Q: What are the target and the starting design?

A: The target is a DUF3781 domain-containing protein from Cytophagales, possibly a single domain of it: MKTIEIIQKEQIRDLKFCKKEVLSDEMAIRRRNFDLMRAQALGNLLKSKVNITFETADEKAYQVNTTVWAVGTEFICLKSDIHIPINSIREVD

The starting design is an 87-residue minibinder: SKEEKRKILKKFAIDTLEYMEELIEEAAPDLLEEFDKIFEEAIKNGVSKEILEKLKKIKKEIKNKEVKKYFEEALEDLEEVFDLLNQ

Modelled complex:
């Protein structure tokens, strides 16, 4: 069972990511992409935070509660120029 | 600004409809022609209460349980967009 550690977004800078896609199901990938688009819209409109669950290169799982500022092709951008690779994200809530 | 918020909401509505179209194309392609007519109307005239009702009817016809759930959740987002744009 994989334990999810709750961290602050500023701690993300200390984490190492790999280029591995963490989701294997195409429908899950489509849902993740939509959820990120939704999170960006909510962040821009209401400054609402979302829970982002992601994996690092050592296969540990983390969760942050934060606003999504931008969604690019390979990365999302959080406040303070913090980035998470999209393919590392398991769930956006 | 109010102008920026309306632009963001309208873009999100279109993005949501595109996601819903992808769900239909993948898992309920027999409904695609009907969905695309609704989508075209929404682009032309914006998301109306009539469009939301038509989308609810499409939702009822989706047989794949998982896709139906995702479609319903997206429809709820469109309903919220409609409410926000009409404040």
């Amino acid at each position: 069972m994989k334990t999810i550690e709750i961290i602050q977004k500023e701690q993300i800078r200390d984490l190492k990511f790999c280029k591995k896609e963490v989701l294997s199901d195409e429908m899950a990938i489509r849902r993740r992409n939509f959820d990120l688009m939704r999170a960006q819209a909510l962040g821009n409109l209401l400054k609402s935070k979302v829970n982002i669950t992601f994996e690092t290169a050592d296969e540990k799982a983390y969760q942050v509660n934060t606003t999504v500022w931008a969604v690019g092709t390979e990365f999302i951008c959080l406040k303070s120029d913090i980035h998470i690779p999209i393919n590392s994200i398991r769930e956006v809530d | 600004s109010k102008e920026e918020k309306r632009k963001i909401l309208k873009k999100f509505a279109i993005d949501t409809l595109e996601y819903m179209e992808e769900l239909i194309e993948e898992a309920a392609p027999d409904l695609l022609e009907e969905f695309d007519k609704i989508f075209e109307e929404a682009i032309k005239n914006g998301v109306s209460k009539e469009i939301l009702e038509k989308l609810k009817k499409i939702k009822k016809e989706i047989k794949n349980k998982e896709v139906k759930k995702y479609f319903e959740e997206a429809l709820e987002d469109l309903e919220e967009v409609f409410d926000l744009l009409n404040q």

Every structure and binding effect described here comes from computation, not measurement.

Q: How does the binder sit?

A: Its helices 1 and 4 lie against a helical stretch of the target. At one end, binder K5, I8 and L9 gather around target L45. In the middle, binder F12, T16 and Y19 meet target F34. At the other end, binder L23 and Y70 touch target M27. Binder acids form salt bridges with target R30, R31 and R38.

Q: The first variant is L23Y+E73N. L23, in helix 1, rests on target M27, and E73, in helix 4, pairs with target R31. What happens?

A: The modelled interaction gets weaker, and no reliable pose emerges. Tyrosine may be too bulky beside M27, and asparagine gives up the charge pairing, but the effects can't be separated.

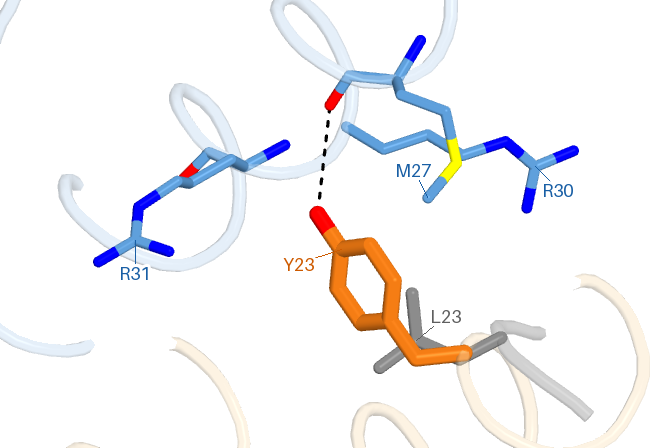
L23Y near target M27, R30 and R31, with the old side chain gray, the new one orange and target residues blue, as in all close-ups. Throughout, dashed lines are the polar contacts of just the one model drawn; the text goes by what most predictions agree on, which may be fewer bonds.

Q: What about Y70M+E73Y? Y70 lies against target M27 and R31, and E73 has that salt bridge to R31.

A: The pair is predicted to weaken binding. The binder's placement is uncertain, so new contacts can't be read. Changing both of R31's partners may leave it poorly supported here.

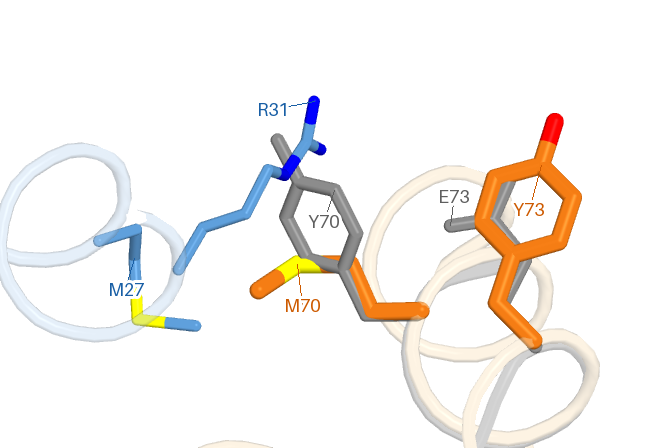
Y70M+E73Y beside target M27 and R31.

Q: In helix 1, I8 touches target A41 and L45, and L9 also touches L45. How does I8M+L9K fare?

A: It is predicted to destabilize the complex, with no dependable pose. A charged lysine plausibly suits L45 less than leucine does, though the more flexible methionine could contribute.

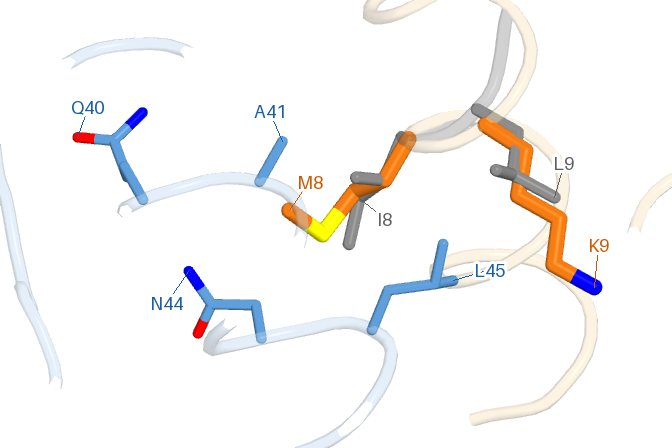
I8M+L9K with target Q40, A41, N44 and L45.

Q: And L9V+L23F+A74Q? The leucines contact target L45 and M27 respectively, while A74 grazes target F34.

A: Predicted binding weakens, and the docking is unresolved. Valine shortens one hydrophobic contact, phenylalanine enlarges another, and glutamine puts a polar group near a ring. Any of these could be responsible.

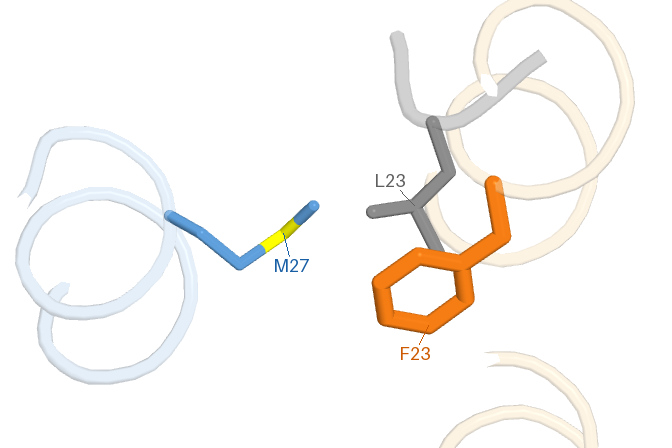
L23F next to target M27.

Q: E22, in helix 1, forms a salt bridge with target R30. What does E22N do?

A: The modelled interaction gets weaker, leaving no trustworthy pose. Asparagine is shorter and neutral, so the likely cost is the lost pairing with R30.

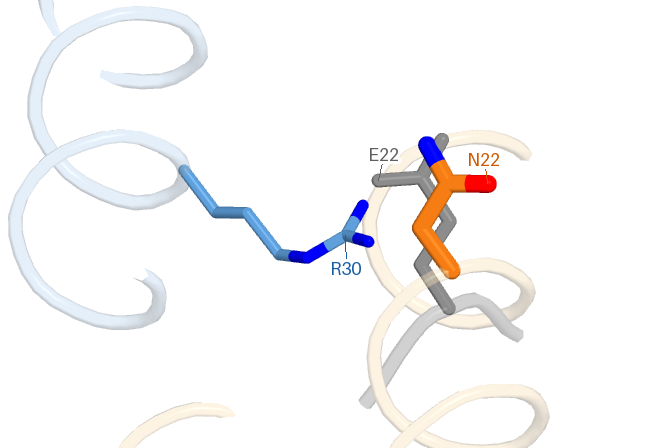
E22N beside target R30.

Q: T16, in helix 1, sits against target F34. What comes of T16I?

A: This swap is predicted to strengthen binding, and the variant becomes the parent sequence, the best so far and the base for further swaps. I16 still touches F34, though binder D77 stops packing against target R38. Isoleucine keeps threonine's branched shape but replaces the hydroxyl with hydrocarbon, which probably suits the aromatic ring better.

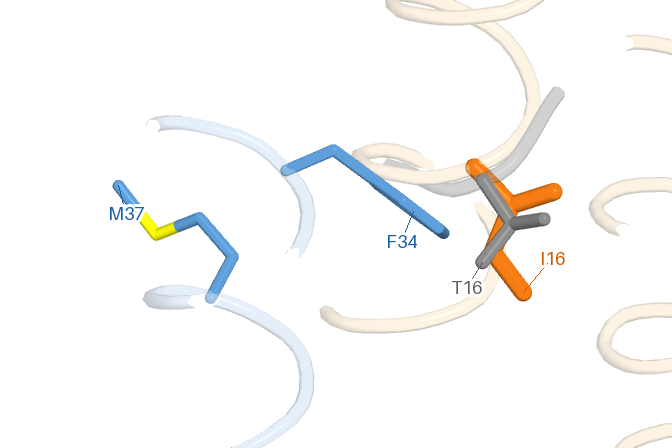
T16I with target F34 and M37.

Q: D36, in binder helix 2, has no steady contact with the target. What about D36R?

A: The model predicts a more stable complex, so R36 is carried forward. It makes no steady target contact either. Elsewhere, binder Y19 stops touching target R30, binder E26 loses its salt bridge to R30, and binder Y70 leaves target M27. The contacts don't explain the gain.

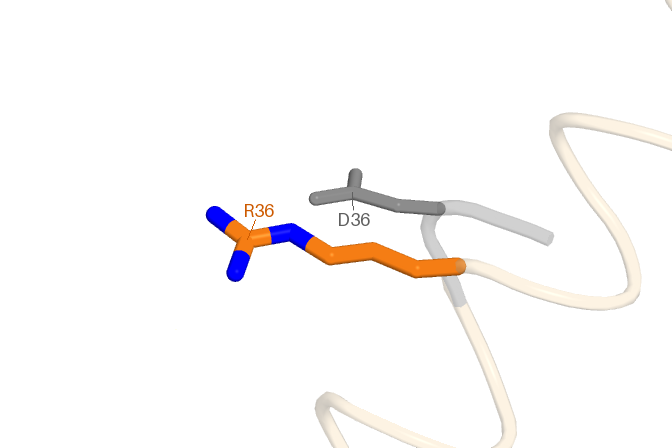
D36R, with no target residue close enough to draw.

Q: Next is Y19E+E22I+Y70F. Here Y19 touches target R31 and F34, E22 lies along and pairs with target R30, and Y70 touches R31. The result?

A: The modelled interaction gets much weaker, and the binder finds no convincing position. Trading a ring for a charge beside F34 could be costly, as could removing the salt bridge, but no swap is isolated.

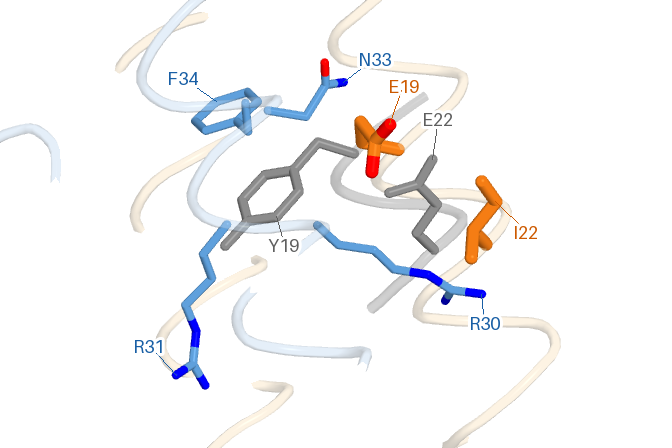
Y19E+E22I near target R30, R31, N33 and F34.

Q: What about Y70L+E73Y+A74M in helix 4? In the parent sequence, Y70 contacts target R31, while E73 and A74 have no steady partners.

A: Together they are predicted to stabilize the complex, and all three join the parent sequence. The pose shifts. L70 lies against target R30 and R31, and M74 reaches F34. Y73 rests on R31, F34 and D35, hydrogen-bonding to D35 and R38.

Helix 1 adjusts too. Binder F12 trades target F34 for M37, Y19 trades R31 for N33 and M37, and I8 leaves A41. Fuller coverage of F34 is a likely benefit. E73Y was also in the earlier, less favorable Y70M+E73Y, so its value may depend on its surroundings.

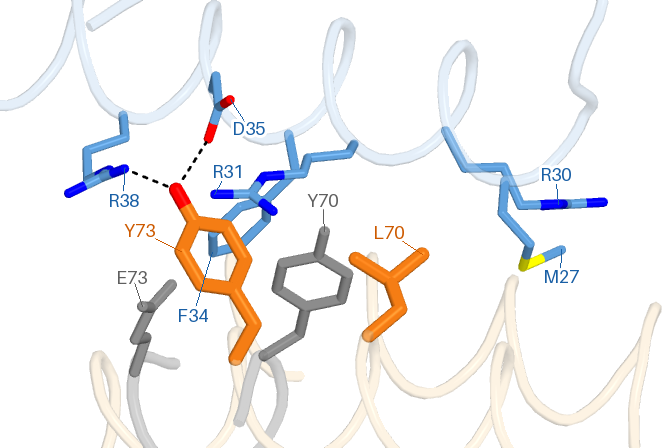
Y70L+E73Y among target M27, R30, R31, F34, D35 and R38.

Q: L23 still leans on target M27. How does L23A do?

A: Predicted binding weakens sharply, with no settled pose. Alanine is probably too short to reach M27. The tyrosine and phenylalanine variants also lost ground, albeit alongside other swaps, so leucine's size may be the best fit of those tried.

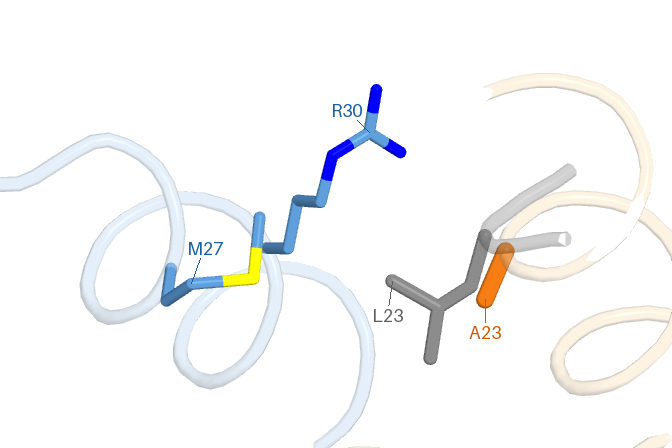
L23A near target M27 and R30.

Q: And D15G+I16E+M74K? Binder D15 touches target M37, and I16 and M74 both contact target F34.

A: This is predicted to destabilize the complex greatly, and the arrangement becomes uncertain. Charges replace hydrophobic side chains around F34, where shedding water would be expensive. Glycine may also loosen helix 1.

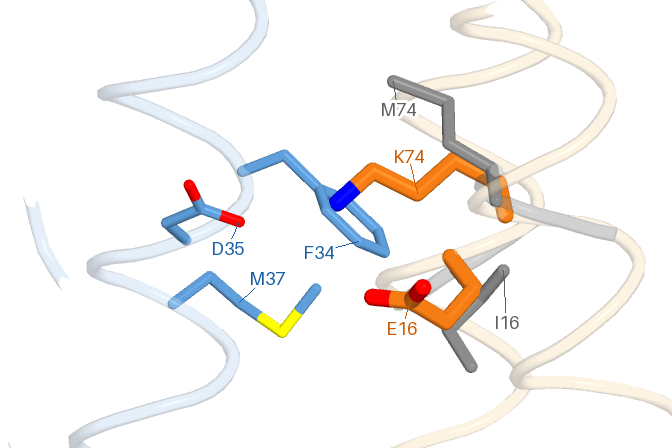
I16E+M74K with target F34, D35 and M37.

Q: What does L9I+Y73Q do? L9 meets target L45, and Y73 spans target R31, F34 and D35, with hydrogen bonds to D35 and R38.

A: The modelled interaction gets far weaker, and no pose is credible. Glutamine can hydrogen-bond but lacks tyrosine's broad face, a plausible cause. Isoleucine's different branching may matter too.

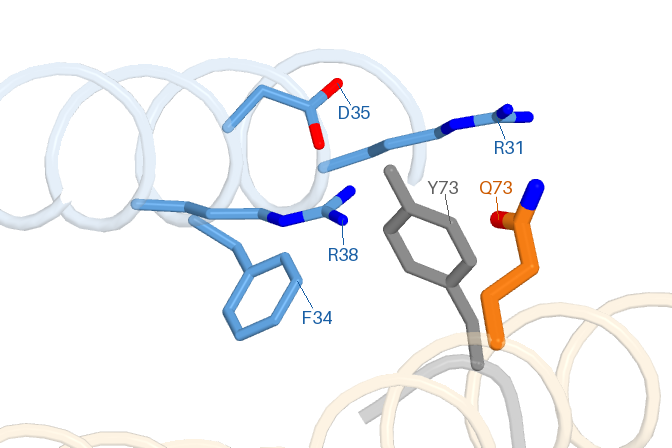
Y73Q with target R31, F34, D35 and R38.

Q: Then I16F+Y73P, where I16 touches target F34 and Y73 has those same contacts?

A: A large drop in binding is predicted, without a well-defined complex. Proline removes the ring and hydroxyl and tends to disrupt helices, while phenylalanine may crowd F34. Their shares are unknown.

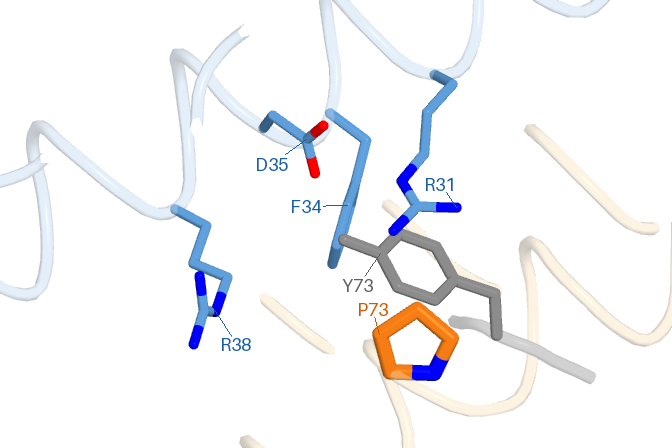
Y73P beside target R31, F34, D35 and R38.

Q: Binder E26 lies against target R30, and binder E66 sits near the like charge of target D25. How does E26Y+E66W turn out?

A: It is predicted to weaken binding substantially, and the placement is unreliable. Removing a repulsion might be expected to help, but large rings may not fit this edge, or R30 may miss the nearby acid.

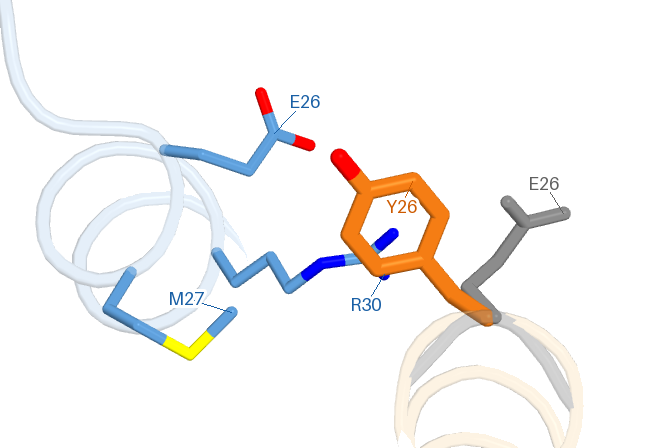
Binder E26Y near the target's own E26, M27 and R30.

Q: What about F12H+Y73F+M74Q? F12 contacts target M37, R38 and A41, Y73 packs and hydrogen-bonds around target D35, and M74 touches target F34.

A: The complex is predicted to be far less stable, with no clear docking. Two hydrophobic side chains turn more polar, and position 73 loses its hydrogen-bonding hydroxyl. All are plausible costs, so this doesn't show that the hydroxyl alone is essential.

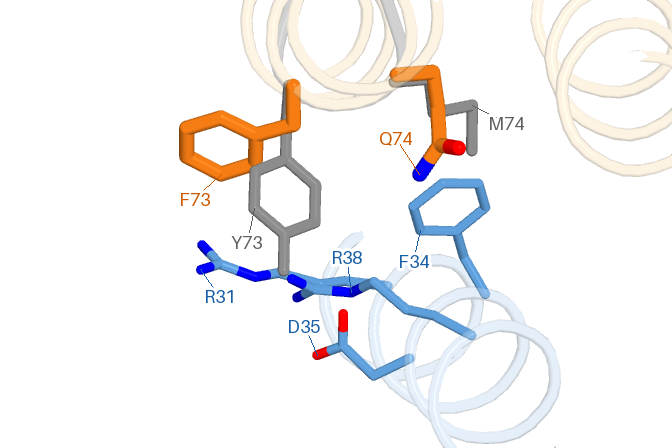
Y73F+M74Q with target R31, F34, D35 and R38.

Q: And Y73N by itself, replacing the ring that lies across target R31, F34 and D35?

A: The modelled interaction gets much weaker, again without a reliable pose. This isolates position 73. Asparagine probably can neither cover that surface nor reach the same hydrogen-bond partners, consistent with the other variants that replaced this tyrosine.

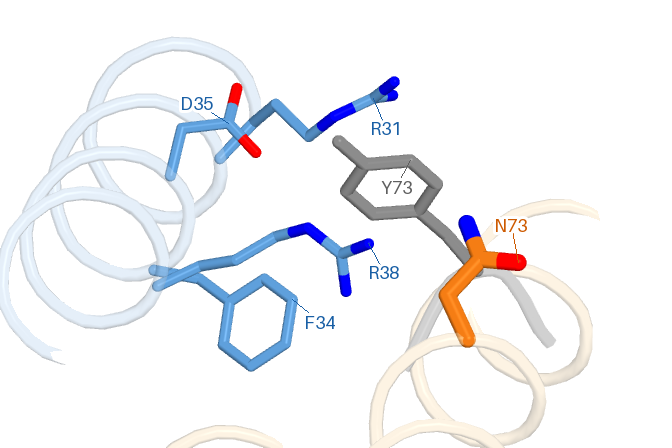
Y73N near target R31, F34, D35 and R38.

Q: Y19 now touches target N33, F34 and M37, and V67, in helix 4, only brushes target M27. What does Y19F+V67A do?

A: The pair is predicted to strengthen binding, giving a new parent sequence. F19 keeps the same partners and A67 still just brushes M27, while binder Y73 loses its hydrogen bond to target R38. A ring without a hydroxyl may suit this largely hydrophobic patch, but neither swap can be credited separately.

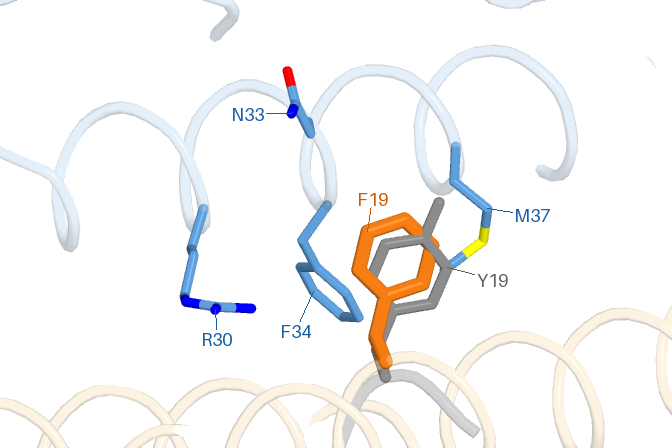
Y19F with target R30, N33, F34 and M37.

Q: In this parent sequence, binder E26 rests on target R30 and forms a salt bridge with it. What about E26V?

A: Predicted binding gets weaker. V26 still touches R30, but the salt bridge is gone. That loss apparently outweighs any relief from binder E66 no longer lying close to target D25.

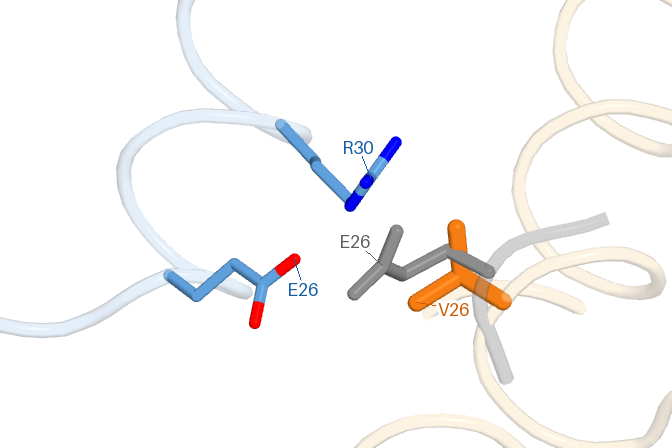
Binder E26V beside target E26 and R30.

Q: And E26V+D77T? Binder E26 has those R30 contacts, and D77, in helix 4, touches target F34 and pairs with target R38.

A: The modelled interaction gets stronger, and both swaps are kept. V26 contacts R30, binder E66 is again clear of target D25, and T77 packs against F34 and R38. Since E26V alone was unfavorable, the gain points to D77T, at least alongside V26. Threonine's methyl group may suit F34 and the arginine's hydrocarbon stem, while binder E80 supplies a salt bridge to R38.

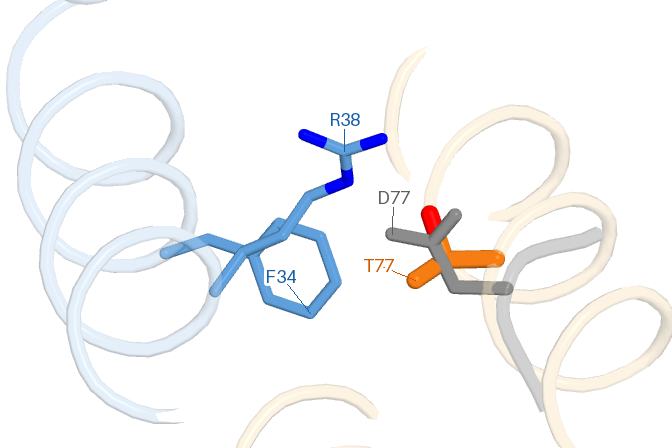
D77T with target F34 and R38.

Q: Which design is best overall?

A: That last variant, with a confidently modelled interface and much stronger predicted binding than the start. It carries T16I+Y19F+E26V+D36R+V67A+Y70L+E73Y+A74M+D77T.

Its sequence is: SKEEKRKILKKFAIDILEFMEELIEVAAPDLLEEFRKIFEEAIKNGVSKEILEKLKKIKKEIKNKEAKKLFEYMLETLEEVFDLLNQ

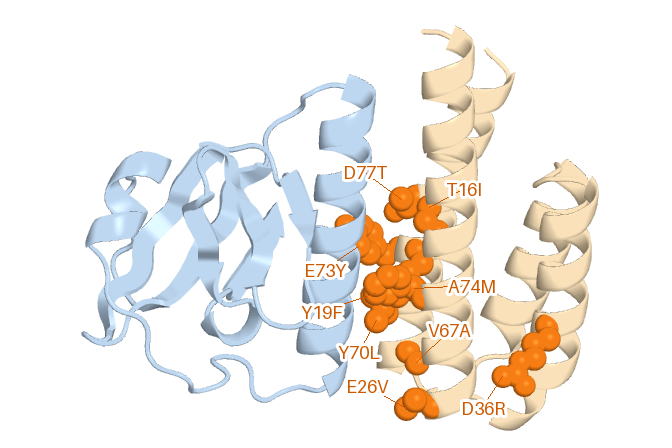
The final complex, with the target pale blue, the binder pale orange and side chains that differ from the start as orange spheres.

Q: What does this target want from a binder?

A: The predictions favor mostly hydrophobic packing around target F34 and M37: a branched aliphatic residue at binder position 16, aromatic rings at 12 and 19, methionine at 74 and a small neutral threonine at 77. They strongly favor keeping tyrosine at 73, whose ring spans target R31, F34 and D35 and whose hydroxyl can bond to D35.

At the ends, the favored designs keep binder K5, I8 and L9 against target L45, and a medium-sized leucine at 23 against target M27. The target's arginines accept both packing and charge pairing: binder L70 lies along R30 and R31, and E80 pairs with R38. Removing an acid that pairs with R30, at binder 22 or 26, is disfavored as a lone swap.

The predictions argue against shrinking binder 23 or 73. More tentatively, since those swaps came in groups, they also disfavor charges facing F34 or L45, proline or glycine in the contact helices, and bulky rings at binder 16, 23, 26 or 66.